Designing a minibinder against thymidylate kinase

Target, thymidylate kinase from Enterobacteriaceae: MRSKYIVIEGLEGAGKTTARNVVVETLQQLGIRDMVFTREPGGTQLAEKLRSLVLDIKSVGDEIICDKAEVLMFYAARVQLVETVIRPALANGAWVIGDRHDLSTQAYQGGGRGIDRHMLATLRDAVLGDFRPDLTLYLDVTPEVGLKRARARGELDRIEQESFDFFNRTRARYLELAAQDPGIRTIDATQPLDAVMHSIRTVVSEWVKEQGA

Starting binder: ELDREIVDYGIEIAIDIIYKEGVFNDNFSPVSFEVDGYSFTLSRLSDDTFLVRIKSPDGEKEWRLRFYR

Predicted starting complex, target first:
Amino acid sequence: MRSKYIVIEGLEGAGKTTARNVVVETLQQLGIRDMVFTREPGGTQLAEKLRSLVLDIKSVGDEIICDKAEVLMFYAARVQLVETVIRPALANGAWVIGDRHDLSTQAYQGGGRGIDRHMLATLRDAVLGDFRPDLTLYLDVTPEVGLKRARARGELDRIEQESFDFFNRTRARYLELAAQDPGIRTIDATQPLDAVMHSIRTVVSEWVKEQGA
Amino acid sequence: ELDREIVDYGIEIAIDIIYKEGVFNDNFSPVSFEVDGYSFTLSRLSDDTFLVRIKSPDGEKEWRLRFYR
Repeated sequence: MRSKYIVIEGLEGAGKTTARNVVVETLQQLGIRDMVFTREPGGTQLAEKLRSLVLDIKSVGDEIICDKAEVLMFYAARVQLVETVIRPALANGAWVIGDRHDLSTQAYQGGGRGIDRHMLATLRDAVLGDFRPDLTLYLDVTPEVGLKRARARGELDRIEQESFDFFNRTRARYLELAAQDPGIRTIDATQPLDAVMHSIRTVVSEWVKEQGA
Repeated sequence: ELDREIVDYGIEIAIDIIYKEGVFNDNFSPVSFEVDGYSFTLSRLSDDTFLVRIKSPDGEKEWRLRFYR
């Protein structure tokens, strides 16, 4: 079985770090030990600078970053990470565990911002071709629950300061895309922590068996 | 026994620090911070691997995190 690219997705406060740690623990128990971590935007020198530009509230002072510029910066960071980190790591036999990928742009910019879905699909195809995760875990929470958890932890970044309506549209797009793609597995992240962890272990363990591990 | 939510949140902070100060900087000095009485110490183990050491009155744990560069 070749090394796999697993991505964790969800709104803020969905529990992506817990999910990633459970994924790592589950893979280790199944004998998979060589894993590389990524985050998006980020994961290269260029991509981390782009992360600061797009997410930090005062990155460009009072200038408002327009929606298409935001999208293009996400894709610039994404292609740099994919070509210089993810593909090489997979080619060397390491599994890659990612915190967000292209589904985030489809959901946040396509759903939340309302950016034309055909434009986003065109950008994805031009930038990534047929490159995609082998598995995506979508951690589903309502914005009310997710933002409450996120705000309890401190200051919100530029995206996290958006309205409930923005996050409701983002969630709706996540759910729509998950329903269309069997590579996206939805986890009910409103459950108690132990139940969420059990759901993730079960989904990942069964998925690895399906891959012939 | 360690509180899973505190550990996971501290690891999230640790990853951010490692990316900002460690992954692309050969001279990463150890960093410490606290979350709800838990102490997190970050250090470099190798060119691409970092250690997060977690200590609390209830116990301790280590996480090894690899970042491709």

Every structure and every effect on binding described here was predicted by computation, not measured.

1. The first variant was F24A/R64A. Binder loop residue F24 lay against target T44 and Q45, while R64, in strand 4, grazed target F37. Predicted binding was weaker, so the starting design remained the incumbent, the best so far. A24 reached only Q45, and A64 had no stable contact. The lost ring probably mattered, though its effect was not isolated.

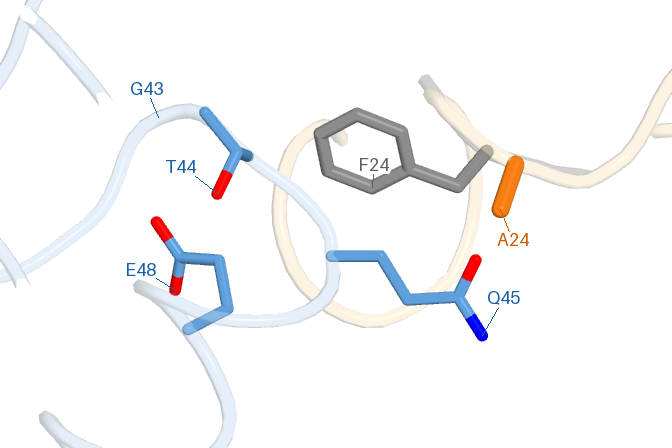
F24A near target T44 and Q45, with the old side chain gray, the new one orange and target residues blue. Throughout, dashed lines are the polar contacts of just the one model drawn; the discussion ignores those that don't recur across predictions.

2. E5Y/D8L changed helix 1, where E5 touched target L193 and D8 hydrogen-bonded to target T18 and N21. The modelled interface deteriorated sharply. Y5 still met L193, and L8 rested against target T17 and T18. A leucine side chain cannot form hydrogen bonds, which may make it a poor partner for this polar patch.

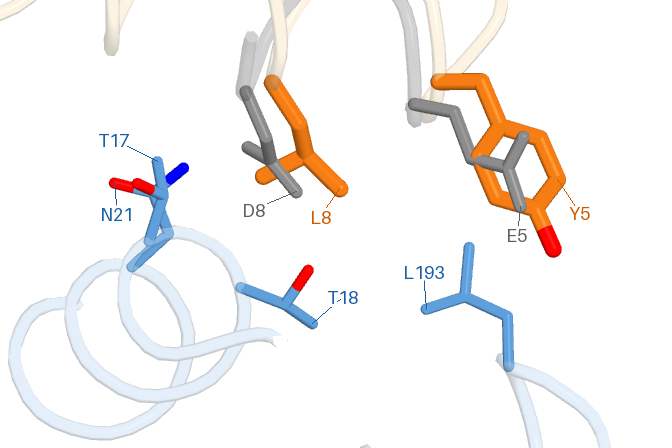
E5Y/D8L beside target T17, T18, N21 and L193.

3. E5D/W63M shortened the acid next to target L193 and replaced a strand 4 tryptophan that covered target N21, V24 and E25. The pair was predicted to boost binding and entered the incumbent. D5 formed a salt bridge with target R149, M63 kept only N21, and binder I15 and F67 gained contact with target F37. Either the new charge pair or closer seating against F37 could explain the gain.

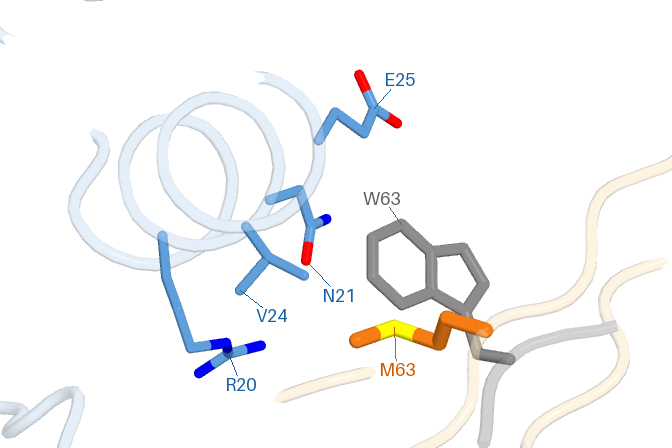
W63M with target R20, N21, V24 and E25.

4. I15V/F67E altered two residues that met target F37: I15 in helix 1, which also touched target R39, and the loop residue F67. Predicted binding was much weaker. E67 made a salt bridge with target R20, but neither new residue held F37, and binder Y68 lost target P88 and A89. The charge pair apparently could not make up for the lost nonpolar contact.

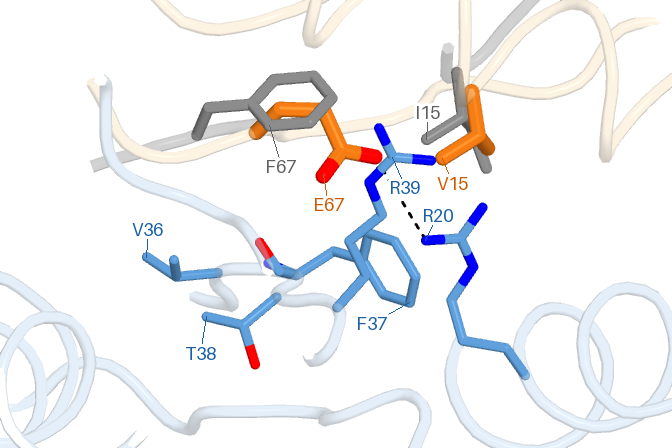
I15V/F67E around target R20, F37 and R39.

5. In Y9F/F24P, the original helix 1 tyrosine leaned on target R153, and the loop phenylalanine on target T44 and Q45. The combination was predicted to be very harmful. The binder could not be placed reliably, so no new contacts could be read. Proline may have distorted the loop, although the missing hydroxyl could also have contributed.

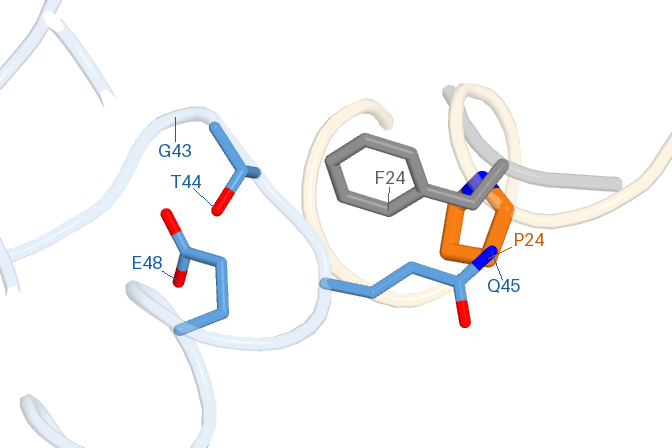
F24P alongside target G43, T44, Q45 and E48.

6. Y9R/D36N/L65F involved Y9 on target R153, a loop aspartate with no stable contact, and L65 of strand 4, which skimmed target R20. The modelled interface improved, and all three substitutions were carried forward. R9 stayed on R153, N36 brushed target A152, and F65 lay against target R20 and F37. The backbone of binder R64 also gained a hydrogen bond to R20. The larger ring plausibly filled a gap, but it was not tested alone.

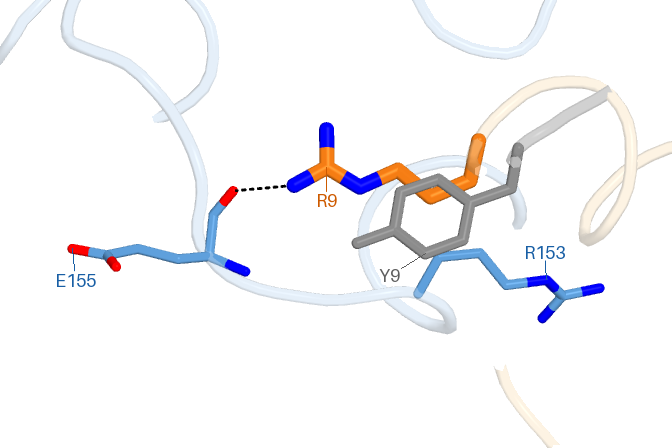
Y9R near target R153 and E155.

7. Next came I6D/Y19L/F24P. In helix 1, I6 had no lasting partner and Y19 spanned target R39, G43 and E48; F24 met target T44 and Q45. The variant was predicted to diminish binding. L19 lost G43, P24 lost T44, and binder I15 left target F37 and R39. The smaller side chains seemed to cover this surface less well.

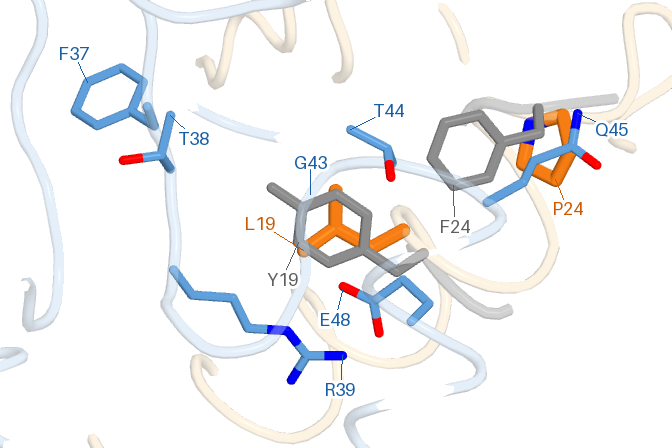
Y19L/F24P with target R39, G43, T44, Q45 and E48.

8. D8Y/K20A replaced two helix 1 residues: D8, which touched target T17, and K20, which had no regular contact. Predicted binding was far weaker, and no dependable arrangement of the complex emerged. Together with variant 2, this suggested that position 8 has little tolerance for larger, less polar side chains.

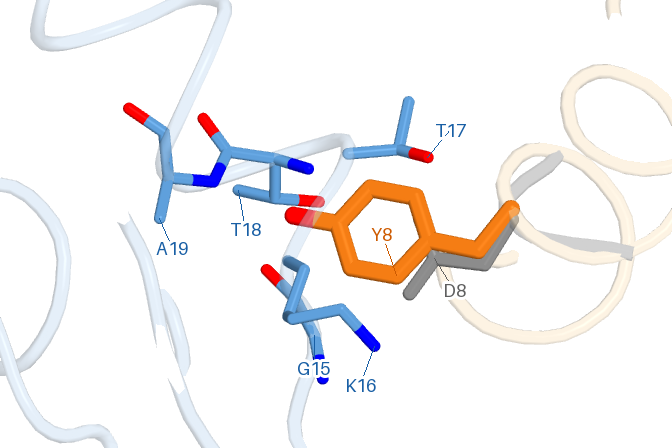
D8Y near target K16, T17 and T18, with the variant laid onto the earlier design's pose.

9. R9K/E12D preserved both charges in helix 1, where R9 touched target R153 and E12 sat near the like charge of target E160. The modelled interface deteriorated greatly. Yet K9 hydrogen-bonded to the R153 backbone, and D12 gained a salt bridge to R153 and a hydrogen bond to target T17. These contacts did not explain the result.

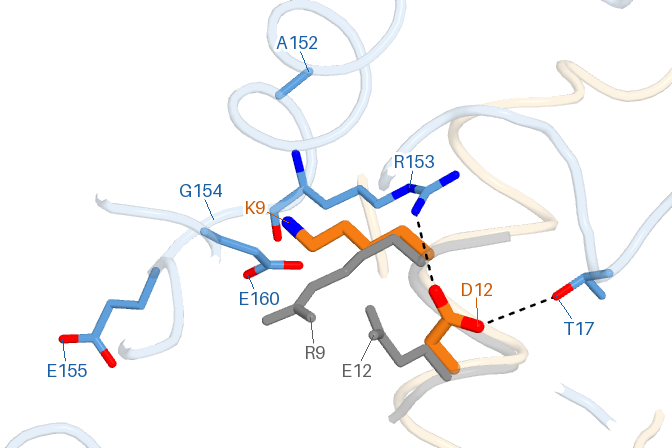
R9K/E12D among target T17, R153 and E160.

10. D5E/I6D/S39T lengthened the acid paired with target R149 and changed two residues without stable contacts, I6 and strand 2's S39. It was predicted to be strongly harmful. E5 lost R149 and only grazed target L193. Aspartate may fit the arginine better, though D6, a poor helix former, could also have unsettled helix 1.

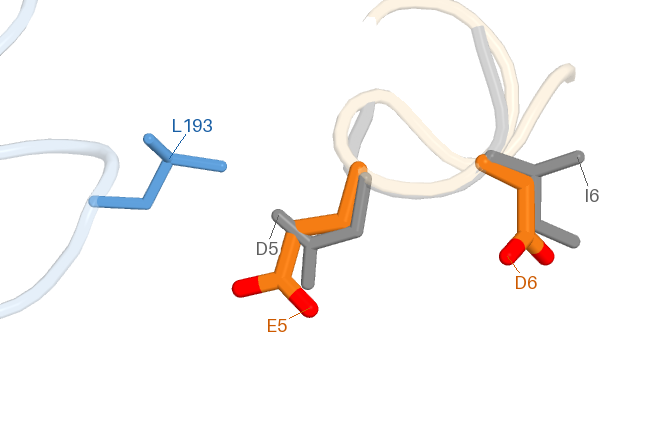
D5E/I6D near target L193, with the old binder laid onto the new pose.

11. R4L/R66I exchanged two arginines. R4, in helix 1, touched target T18 and L193; R66, in strand 4, met target V36 and formed a salt bridge with target D34. Predicted binding was weaker. L4 kept only L193. I66 retained V36 and a backbone-to-backbone hydrogen bond with target F37, but lost the salt bridge, while binder Y68 lost target V85 and P88. The charge pair may have helped anchor the strand's end.

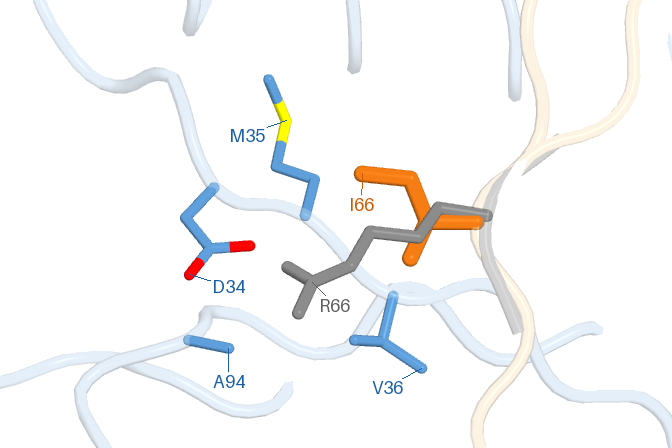
R66I beside target D34, M35 and V36.

12. I18L/K61L changed a helix 1 residue without a stable target contact and a strand 4 lysine that brushed target N21. The pair was predicted to be helpful, and this variant became the incumbent. Contacts were essentially unchanged and offered no explanation. Leucine's greater helix propensity at position 18 was one possibility.

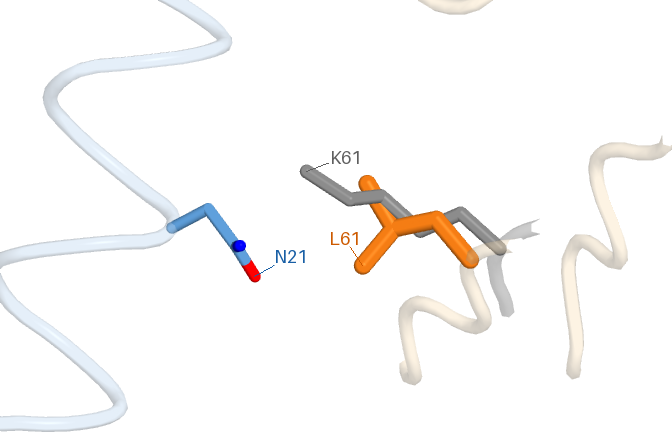
K61L next to target N21.

13. Before the substitutions D5E/M63Y, D5 rested on target R149, and M63 on target T17 and N21. The modelled interface deteriorated. E5 had no consistent partner, Y63 kept only N21, and binder R64 lost its backbone hydrogen bond to target R20. Glutamate again missed R149, and the rigid ring may have fitted less well than flexible methionine.

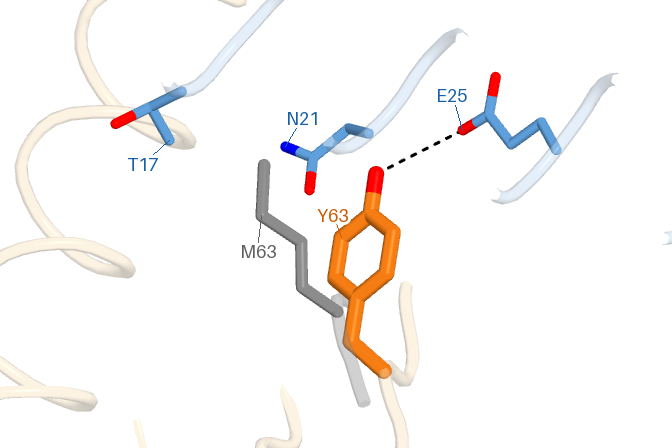
M63Y with target T17, N21 and E25.

14. I15M/F67W/Y68Q replaced two partners of target F37 and a loop tyrosine that lay across target V36, V85, P88 and A89 while hydrogen-bonding to target N92. The variant was predicted to diminish binding greatly. M15 and W67 made only glancing contacts, and Q68 kept just V85 and A89. This largely nonpolar surface appeared to need a close match in shape.

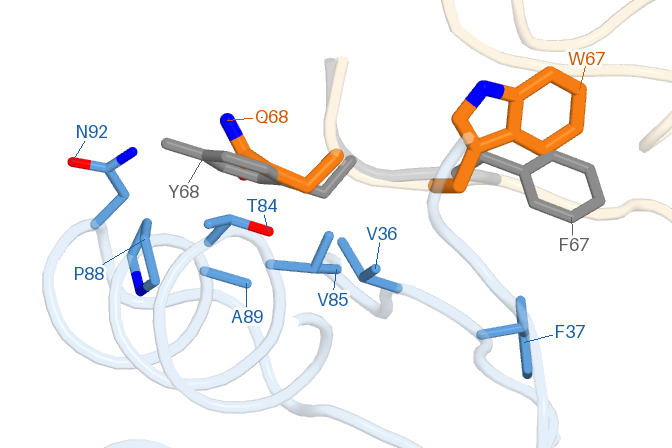
F67W/Y68Q among target V36, F37, V85, P88, A89 and N92.

15. Y19G/F24L/F67W changed three aromatic residues: Y19 on target R39, G43 and E48, F24 on target T44, Q45 and E48, and F67 on target F37. Predicted binding was much weaker, and the binder's placement was uncertain. Glycine removes a side chain and tends to loosen helices, making it a plausible contributor.

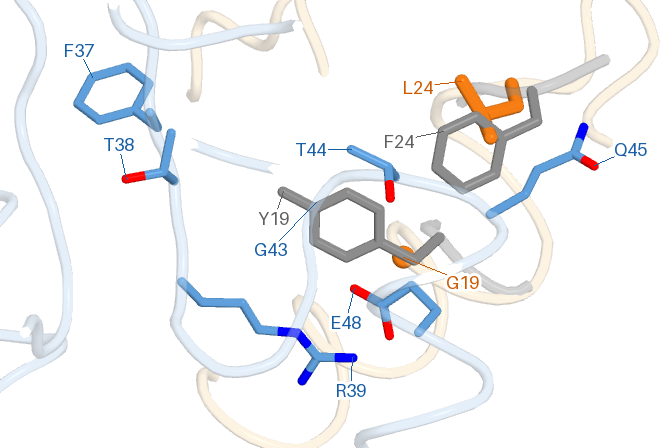
Y19G/F24L near target R39, G43, T44, Q45 and E48.

16. Y19F/M63F/Y68R altered Y19 on target R39, G43 and E48, M63 on target T17 and N21, and Y68 on the patch around target V85. The modelled interface deteriorated severely. F19 kept its partners, but F63 lost T17, R68 only skimmed target V36 and V85, and binder I15 lost target F37 and R39. A charged arginine was probably ill suited to the nonpolar patch, though the other substitutions may have added to the cost.

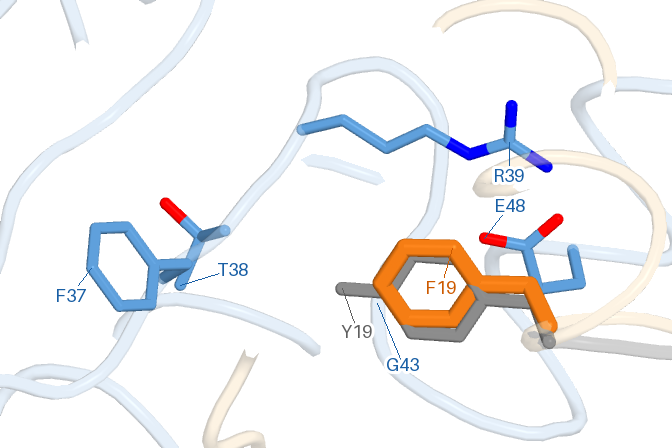
Y19F beside target R39, G43 and E48.

17. In R9N/F65Y, the old arginine touched target R153 and hydrogen-bonded to its backbone, while F65 met target R20 and F37. The pair was predicted to be harmless but offered no clear gain, so the incumbent stayed. N9 also hydrogen-bonded to R153, and Y65 kept both partners, which likely accounted for the tolerance.

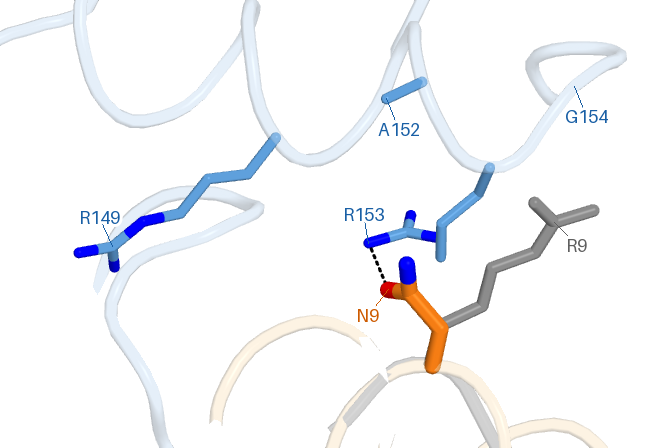
R9N with target R149, A152, R153 and G154.

18. E21Y/E60Y replaced glutamates in helix 1 and strand 4, neither in regular contact with the target. Predicted binding was about the same, and the incumbent was retained. Neither tyrosine found a partner, presumably because both positions lay outside the interface.

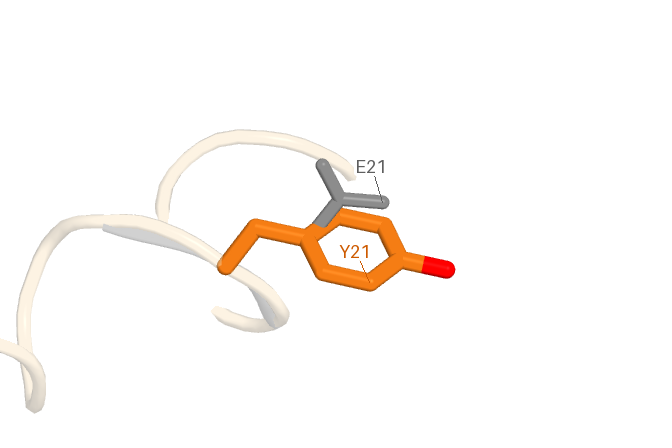
E21Y, with no target residue close enough to be drawn.

The best design was variant 12, carrying E5D/Y9R/I18L/D36N/K61L/W63M/L65F. Its predicted binding was far stronger than that of the starting design, and its interface was modelled with confidence.

Final binder: ELDRDIVDRGIEIAIDILYKEGVFNDNFSPVSFEVNGYSFTLSRLSDDTFLVRIKSPDGELEMRFRFYR

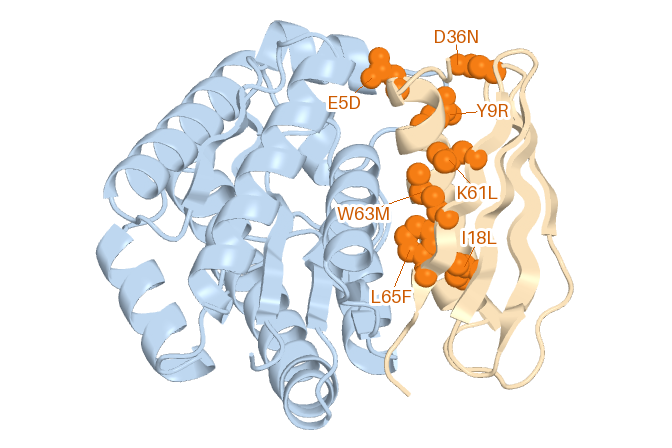
The final complex, with the target pale blue, the binder pale orange and side chains that differ from the start as orange spheres.

Because substitutions always came in groups, preferences at single positions remain inferences. The predictions favored a nonpolar cluster of binder I15, F65 and F67 around target F37, with tyrosine tolerated at 65. Next to it, binder R66 paired with the F37 backbone and with the charge of target D34, while binder Y68 covered target V36, V85, P88 and A89 and hydrogen-bonded to N92. Aromatic rings at binder positions 19 and 24 suited the target surface from R39 to E48, where binder D16 added a salt bridge to R39.

On the more polar side of the site, the predictions favored short acids, with binder D5 at target R149 and binder D8 at target T17 and T18. They also favored arginine or asparagine at binder position 9, against target R153, and flexible methionine at 63, near target N21. They argued against bulk at binder position 8, a longer acid at 5, rings at 63, smaller nonaromatic residues at 19 and 24, and charged residues at 67 or 68, even where a new salt bridge formed.